# Nanobody mutations against Arabidopsis LPXK

A valine on a β-strand marks this site, offering a binder both its backbone and its nonpolar side chain, with helices and loops around it. It belongs to the target, the probable mitochondrial tetraacyldisaccharide 4'-kinase (LPXK) of Arabidopsis thaliana. Every structure and binding effect described here is a computer prediction, not a measurement.

Target sequence: IASSLYGVALQIRRSLYRYSLLQKHRLPVPVISVGNLSWGGNGKTPMVEYISQFLVDSGLTPLILTRGYAGGDEVKMLERHLRGGPVKIGVGANRAATAALFLDKYGCVDSSSLRSFFDLHERAQVWTISEKIGCIILDDGMQHWSLSRDLEIVMLNGLNPWGNGHLMPHGPLREPLLALERADVAVVHHVDLITKQSLRDIENMIQGFKKSIPIFYSKMVPKYLFDVKNARSHVALEALRCASVLCVSAIGSADAFVKSIEMTGAHYVDRLDFSDHHLFEAEDVETMSRRAKGLEHKSNCKPIIVVTEKDYDRDPEILKCLDSYTVLVLCSELQITPILETDVDSFNYTLMKALAAKFYVSS

Starting nanobody: QVQLVESGGGVVQPGRSLRLSCAASGFTFTESAMAWYRQAPGKQRELVAFISEGGDRTNYADSVKGRFTISRDNSKNTMYLQMNSLKPEDTAVYYCARVKVWESSGKHRIFDYWGQGTQVTVSS

Here is the predicted structure of the unmutated complex.
């Protein structure tokens, strides 16, 4: 009954926008939305970071807009990764109001400069970055209809793209699958962890709702580790080779995390899974210690405890309480994975082309 | 009609503790970050503590770090400030504030509603 009421509420909202009873705000810079149809493990935050870094490298200053409630730990991770760079991260429930306040404070790149930027970028010329905001990225923006966007990117978890097919709270879907008609680009995440048949089935489903939608693919690639007691020290992935490892996580994609650790060549891998977004407490640290002692006894070597970046960023200090064990944080990056004739440049080109289109009205 | 009502202030001796409460109504509490400000006589209002929407991120003024703890109970629409090891320089009117917008860097916070304040006096 609750899912049916939610479905009716979504239809009412759609009708209000269709008949212009609710107004969309237009912003003076390009707007990219990165969103999903279902909760959990979609690669949304890594994609926001990827796009942000790409824009910075291209000479534009992005503003990321996010809500702080359920996504507070992801804001912490974005901050740690983007610290020292020009990216602005604004937090507030009303994305349009947040955008207006940041554009007022920092300024925005004017239309002629943005047009020149896209012309110069296509001609491979050097561009000098401005502190003024040149692009806005809506983190988790698909359900935020009050802002016009120039590009709607929808992330899908390749391991579980549709859940049970039902809307919240009965299932994990935030909107009916028909909402894929609003997407400009679909990205299937975790493609390295699914079969080719599964991928084809997902592609067919997406294309059933929007026939000509570009589909790209992504995965998380482990790069290095760091010790919770010394975040400046990078540890090579090879340190886990032939080791006993206890994987500890409170994330939506624990299976993907554990598989990443198994692929390092660890001899013995155990896991301790908490619910997504769980904030570790002293009792949890005791549980981790007891589990590590059990693994130590079983394997006859002292295990390494490995956590995710999200778990570290939630509370970096609590993990330091594990004095008896080495605790490492696995650091991964999002990679756009070519399939057949597609390459990473095709995604970046599609992104830039979509943003450029904002400035060629009536064409 | 946003309302922020502070309570828990009073007169205490140095080294003692107080707990301030801010009862919020008229908005979706879980969607707003919150803060405590204070204003001593003849001084400008200063940020004491900040807490994010979910309570997972906090910030403190250097003058209160390690002594004050901000928290929130989203089920009761209430924010708290636990003030330990109070000093005479902590004497001020303490205000509950709603954060409309904040920047992750900490460079920018915009507040749209303030409570009436509660007096805290630390004297022997």
């Amino acid at each position: 009954i609750a899912s049916s009421l939610y479905g009716v509420a979504l239809q009412i909202r759609r009708s209000l926008y269709r008949y212009s009873l609710l107004q969309k705000h237009r912003l003076p810079v390009p707007v990219i939305s990165v969103g999903n149809l279902s909760w959990g493990g979609n690669g949304k935050t890594p994609m926001v970071e990827y796009i942000s870094q790409f824009l910075v490298d291209s000479g534009l200053t992005p503003l990321i807009l996010t809500r702080g409630y359920a996504g507070g730990d992801e804001v912490k991770m974005l901050e740690r990764h983007l610290r020292g760079g020009p990216v602005k991260i604004g937090v507030g429930a009303n994305r349009a109001a947040t955008a207006a306040l940041f554009l007022d404070k920092y300024g925005c790149v004017d239309s002629s400069s943005l047009r020149s930027f896209f012309d110069l970028h296509e001609r491979a010329q050097v561009w000098t970055i401005s502190e003024k905001i040149g692009c806005i990225i809506l983190d988790d923006g698909m359900q935020h209809w009050s802002l016009s966007r120039d590009l709607e990117i929808v992330m899908l978890n390749g391991l579980n793209p549709w859940g049970n097919g039902h809307l919240m709270p009965h299932g994990p879907l935030r909107e009916p699958l028909l909402a894929l008609e609003r997407a400009d680009v679909a990205v299937v995440h975790h493609v390295d962890l699914i079969t080719k048949q599964s991928l084809r089935d997902i592609e067919n489903m997406i294309q059933g709702f929007k026939k000509s939608i570009p589909i790209f693919y992504s995965k998380m690639v482990p790069k290095y580790l760091f010790d919770v007691k010394n975040a400046r020290s990078h540890v090579a992935l090879e340190a886990l080779r032939c080791a006993s490892v206890l994987c500890v996580s409170a994330i939506g994609s624990a299976d993907a995390f554990v598989k990443s650790i198994e692929m390092t060549g660890a001899h013995y891998v155990d896991r301790l899974d908490f619910s997504d977004h769980h904030l570790f407490e002293a009792e949890d640290v005791e549980t981790m210690s007891r589990r590590a002692k059990g693994l130590e006894h079983k394997s006859n070597c002292k295990p390494i405890i490995v956590v995710t970046e999200k778990d570290y960023d939630r509370d970096p200090e609590i993990l330091k309480c594990l004095d008896s064990y080495t605790v490492l944080v696995l650091c991964s990056e999002l990679q756009i994975t070519p399939i057949l004739e597609t390459d990473v440049d095709s995604f970046n080109y599609t992104l830039m082309k979509a943003l450029a289109a904002k400035f060629y009205v009536s064409s | 009609q946003v309302q922020l009502v502070e309570s828990g202030g009073g007169v205490v001796q140095p080294g003692r503790s107080l707990r301030l409460s801010c009862a919020a109504s008229g908005f979706t509490f879980t969607e707003s970050a919150m803060a405590w400000y204070r204003q001593a006589p003849g001084k400008q209002r200063e940020l004491v503590a900040f807490i994010s929407e979910g309570g997972d991120r906090t910030n403190y003024a250097d003058s209160v770090k390690g002594r004050f703890t901000i928290s929130r109970d989203n089920s009761k629409n209430t924010m708290y400030l636990q003030m330990n090891s109070l000093k005479p320089e902590d004497t001020a009117v303490y205000y509950c504030a709603r954060v409309k917008v904040w920047e992750s860097s900490g460079k920018h916070r915009i507040f749209d509603y303030w409570g009436q304040g509660t007096q805290v006096t630390v004297s022997s």

Numbering runs sequentially along each chain and follows no antibody scheme. At the start, the nanobody's CDR3 loop forms backbone hydrogen bonds with the target strand at Ile89 and Val91 and lies against the helix spanning Thr98 to Tyr106. CDR2 meets target Gly68, Lys76 and Glu79, and CDR1 makes a salt bridge to target Arg67. Each mutant is compared with its parent, the best design so far.

## V101M

What happens when methionine replaces CDR3 Val101, which rests against Thr98, Leu101 and Phe102 of the target helix?

The prediction puts the mutant about level with the parent, so valine stays. Met101 touches the same residues, while binder Lys100 reaches target Leu101 and binder Arg57 leaves target Lys76. The longer, more flexible side chain apparently adds little on this largely nonpolar patch.

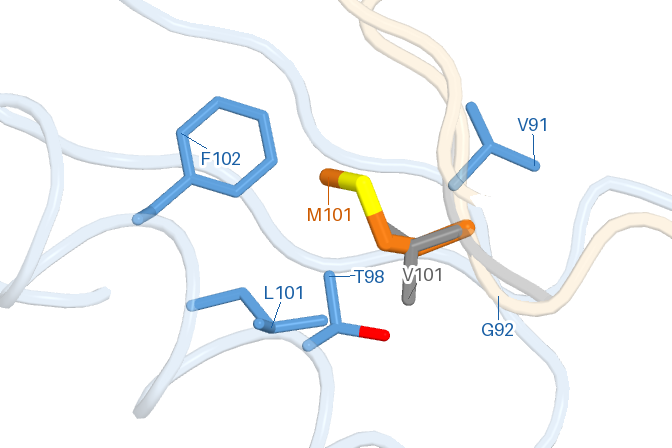
V101M is shown with the old side chain in gray, the new one in orange, and target residues including Thr98, Leu101 and Phe102 in blue. Dashes in these pictures mark polar contacts in a single prediction; only those that persist from model to model count as bonds in the text.

## S32W

Ser32 in CDR1 has no lasting contact with the target. What does a tryptophan do here?

It is expected neither to help nor to hurt, and is not kept. Trp32 reaches target Ala93, binder Glu31 settles against target Arg67, and binder Lys100 meets target Leu101. An alanine may offer too little surface to reward so large a ring.

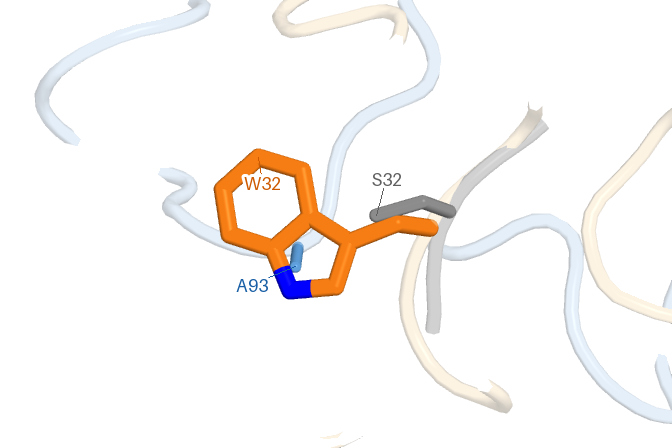
S32W is shown beside target Ala93.

## S32H

How does histidine fare in place of the same Ser32, which lacks a steady partner?

This mutant comes out ahead in the prediction and becomes the parent. His32 makes no lasting target contact either. Elsewhere, binder Glu31 gains target Ala93 and binder Arg57 loses target Lys76. These contacts do not explain the gain, though an effect on loop shape is possible.

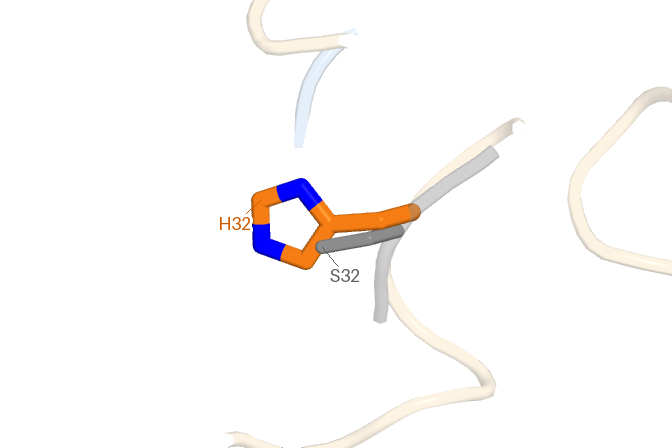
S32H is shown with no target residue near enough to draw.

## W102V

CDR3 Trp102 lies against target Val91, and their backbones share a hydrogen bond. What follows if it becomes valine?

The mutation is expected to hurt badly, and tryptophan stays. The mutant cannot be placed reliably on the target, so its contacts are unknown. Valine has the same backbone groups, which suggests that the large ring is needed to seat this stretch against the strand.

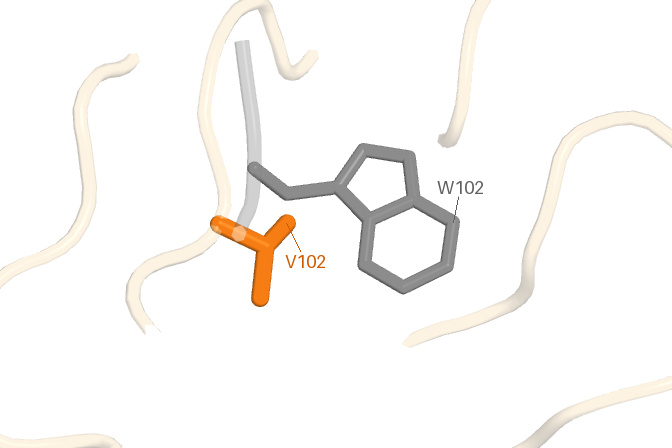
W102V is shown with the old binder overlaid on the new pose and no target residue within drawing range.

## W102Y

What if tyrosine takes the place of binder Trp102 against target Val91?

Mutant and parent come out roughly even in the prediction, and the parent stands. Tyr102 keeps both the backbone bond and the packing with Val91. Binder Arg57 regains target Lys76 and binder Ser104 bonds to target Glu79, while binder Glu31 and Val101 lose target Ala93 and Phe102, respectively. Given the valine result, the position seems to need an aromatic ring, and either of these serves.

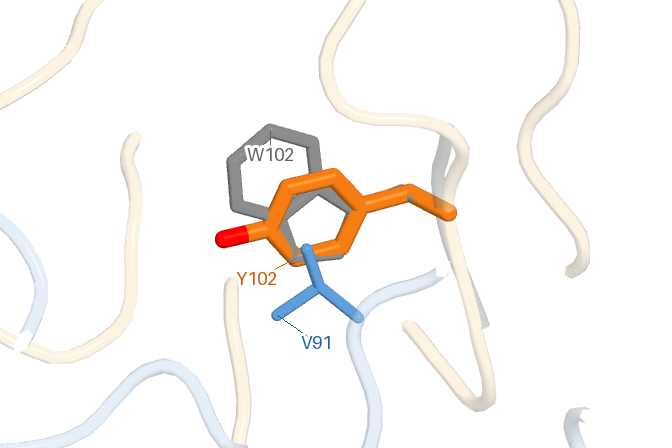
W102Y is shown next to target Val91.

## H108Y

In the parent, CDR3 His108 leans on target Lys105. How does tyrosine compare?

It comes out far ahead in the prediction and is carried forward. Tyr108 lies across target Leu101, Phe102 and Lys105 and hydrogen-bonds to the Leu101 backbone. Binder Val101 gives up target Phe102, and binder Ile110 gives up target Leu101. The larger ring probably covers the helix face better, with its hydroxyl adding a polar anchor.

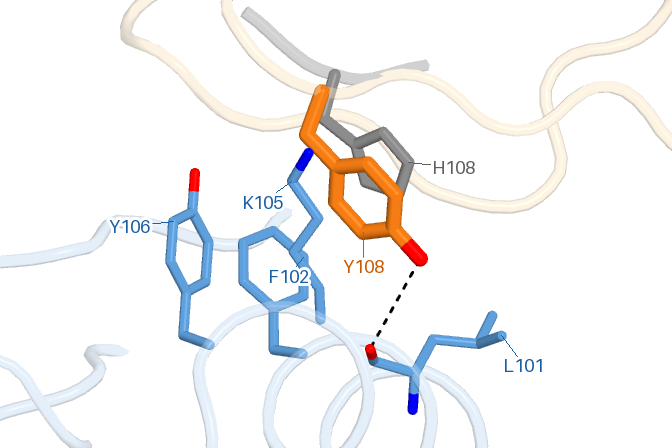
H108Y is shown with target Leu101, Phe102, Lys105 and Tyr106.

## V101L and W102I

Binder Val101 now touches target Thr98 and Leu101, and binder Trp102 pairs with target Val91. What comes of changing them to leucine and isoleucine?

The mutant falls far behind in the prediction and is dropped. No trustworthy bound arrangement emerges. Neither mutation is tested alone, but losing the ring at position 102 is the likelier cause, since W102V behaves similarly.

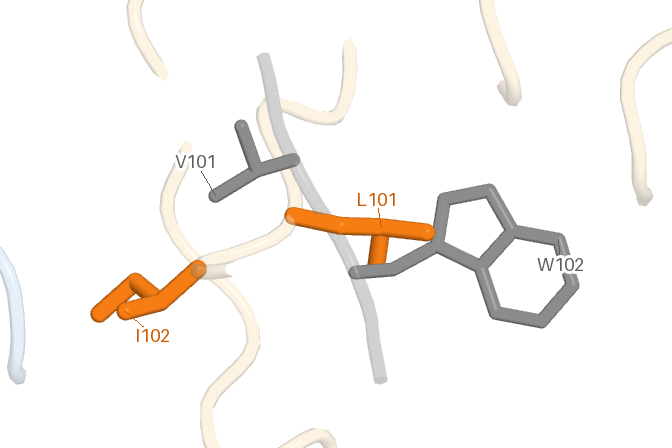
V101L and W102I are shown with the old binder superposed on the new pose and no target residue close enough to include.

## Y108D

Binder Tyr108 covers target Leu101, Phe102 and Lys105 and bonds to the helix backbone. What does aspartate do in its place?

It is expected to hurt, so tyrosine remains. Asp108 keeps only Lys105, with which it forms a salt bridge, as does binder Glu103. Binder Val101 recovers target Phe102, but binder Lys100 loses target Leu101, and binder Asp56 sits near the like-charged target Asp73. Charge pairing with a flexible lysine seems a poor exchange for the tyrosine's packing and hydrogen bond.

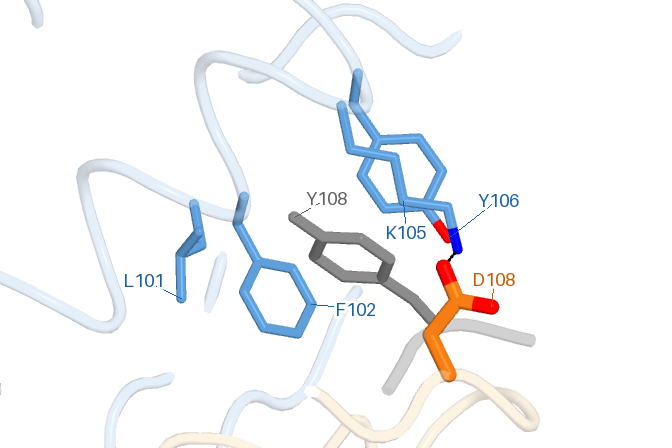
Y108D is shown alongside target Leu101, Phe102, Lys105 and Tyr106.

## E53M

CDR2 Glu53 sits against the target loop at Gly68 and Tyr69. What is the effect of an uncharged methionine?

The prediction puts this mutant far behind, and glutamate stays. Met53 contacts target Val91 and Gly92 instead. Binder Val101 gains target Phe102, but binder Tyr108 loses both its bond and its packing with target Leu101. Methionine may be drawn toward more nonpolar surface, disturbing the fit of CDR3.

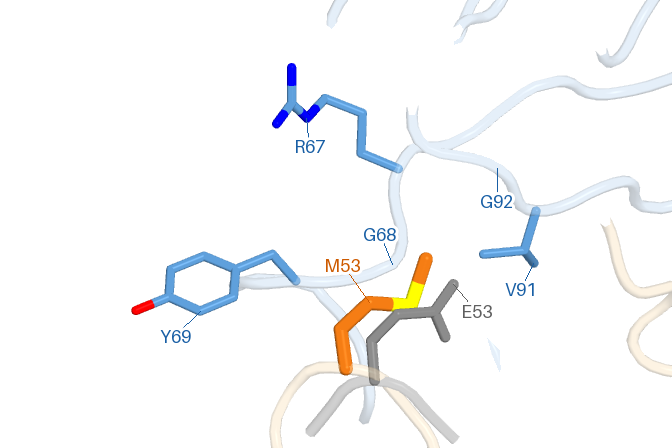
E53M is shown with target Arg67, Gly68, Tyr69, Val91 and Gly92.

## R57W and V101I

CDR2 Arg57 forms a salt bridge with target Glu79, and CDR3 Val101 touches target Thr98 and Leu101. How do tryptophan and isoleucine fare in their places?

Together they are expected to help, and both enter the parent. Trp57 lies along target Val75, Lys76 and Glu79, while Ile101 adds target Phe102 to the valine's contacts. Binder Asp56 also bonds to the backbone of target Asp73, and binder Ile110 returns to target Leu101. Fuller packing on either helix could account for the gain, and this mutant cannot separate the two.

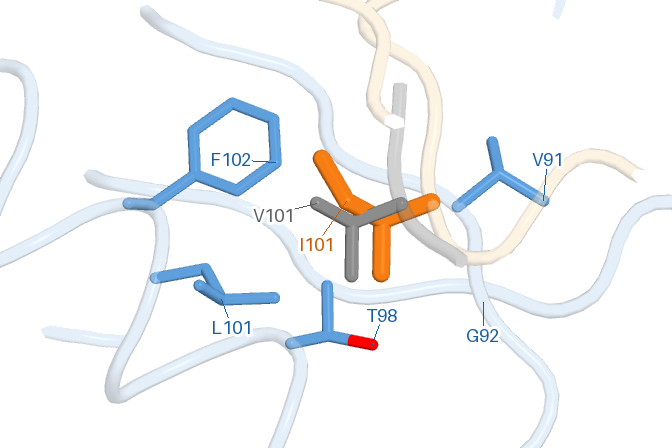
V101I is shown with target residues including Thr98, Leu101 and Phe102.

## T30V, S104T and I110V

CDR1 Thr30 just grazes target Tyr69. In CDR3, Ser104 touches and hydrogen-bonds to target Glu79 and Ile89, and Ile110 rests on target Leu101. What happens when all three change?

The mutant comes out slightly ahead in the prediction and becomes the parent. Val30 settles on Tyr69. Thr104 keeps both neighbors and the backbone bond to Ile89 but loses the bond to Glu79, and Val110 has no steady partner. Better nonpolar contact may narrowly outweigh the losses, though no single mutation can be credited.

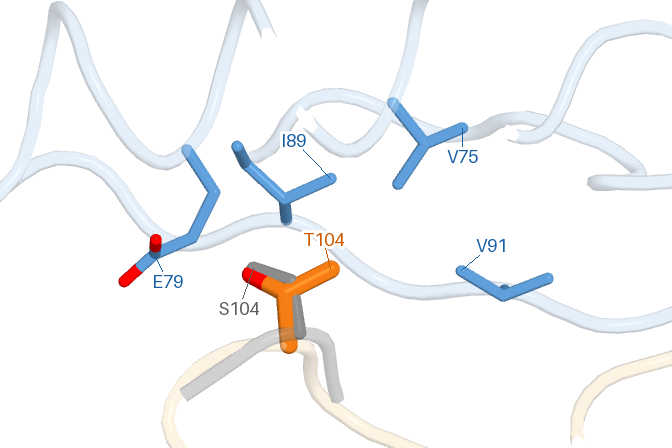
S104T is shown among target Val75, Glu79, Ile89 and Val91.

## K100F

CDR3 Lys100 lies against target Leu101. What does phenylalanine change?

Predicted binding is about the same, so lysine stays. Phe100 touches target Ala97 as well as Leu101. Binder Asp56 gains a salt bridge to target Lys76, and binder Tyr108 and Val110 reach target Tyr106 and Leu101, respectively. It is unclear why these added contacts bring no advantage.

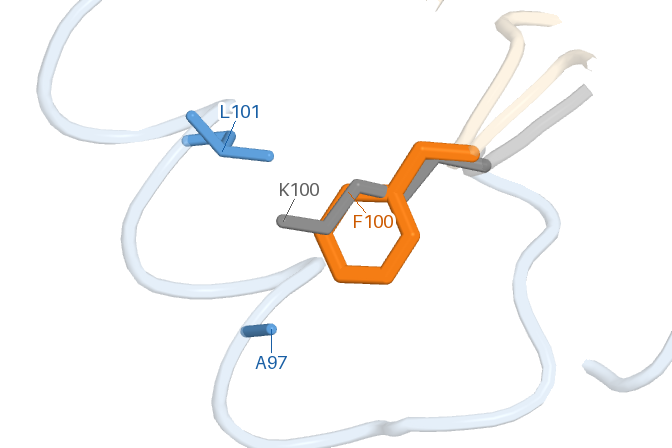
K100F is shown beside target Ala97 and Leu101.

## W57A

Binder Trp57 spans target Val75, Lys76 and Glu79. What happens when it is trimmed to alanine?

The mutant comes out about level in the prediction, and the parent is retained. Ala57 has no lasting target contact, so the ring's packing appears dispensable. The earlier joint gain may therefore owe more to Ile101, or to removing arginine, than to tryptophan itself.

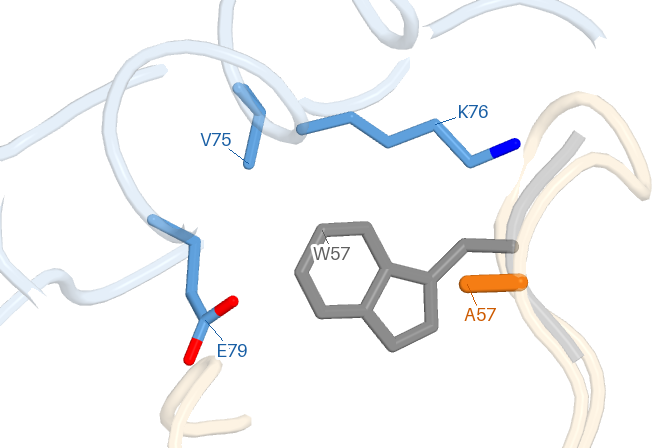
W57A is shown with target Val75, Lys76 and Glu79.

## W102Y and E103A

Binder Trp102 pairs with target Val91, while binder Glu103 rests on target Phe102 and Tyr106 and hydrogen-bonds to the latter. How do tyrosine and alanine fare here?

The pair is expected to hurt greatly and is not kept. The mutant has no dependable modelled position on the target. Since W102Y alone is neutral in an earlier parent, the loss of Glu103 is the likelier cause, although the mutations may act together.

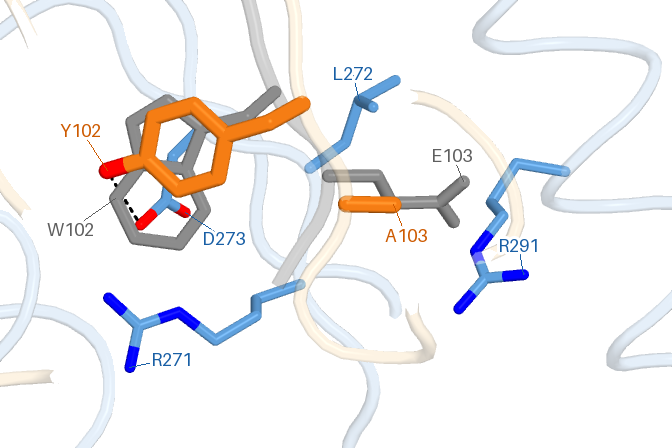
W102Y and E103A are shown with the old binder overlaid on the new pose, near target Arg271, Leu272, Asp273 and Arg291.

## The resulting design

The best design carries T30V, S32H, R57W, V101I, S104T, H108Y and I110V. It comes out far ahead of the start in the prediction, with a confidently modelled interface.

Final sequence: QVQLVESGGGVVQPGRSLRLSCAASGFTFVEHAMAWYRQAPGKQRELVAFISEGGDWTNYADSVKGRFTISRDNSKNTMYLQMNSLKPEDTAVYYCARVKIWETSGKYRVFDYWGQGTQVTVSS

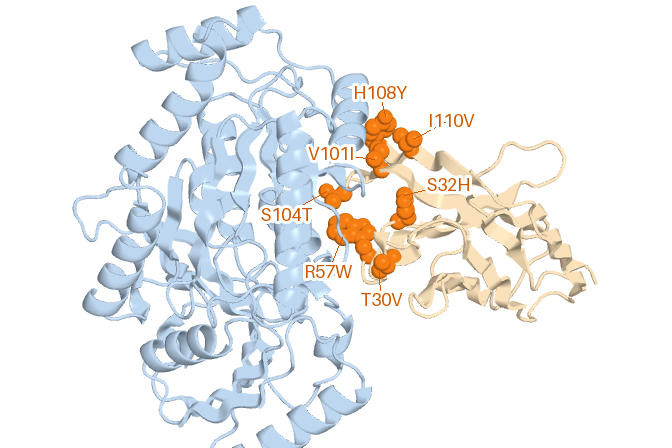
The whole final complex shows the target in pale blue and the binder in pale orange, with side chains that differ from the start as orange spheres.

## What this target wants

The predictions favor a CDR3 that pairs with the target strand while covering the neighboring helix. Binder positions 102 and 104 supply backbone bonds to target Val91 and Ile89, and 102 calls for an aromatic side chain. Tyrosine is preferred at binder 108, across target Leu101, Phe102 and Lys105. A medium-sized nonpolar residue suits binder 101, and glutamate is worth keeping at 53 and probably at 103. Histidine is favored at binder 32, for reasons the contacts leave open.

Large rings at binder 32, 57 and 100 add contacts without a clear predicted benefit of their own. The changes to avoid are an aliphatic side chain at 102, aspartate at 108, methionine at 53, and alanine at 103, at least alongside Tyr102.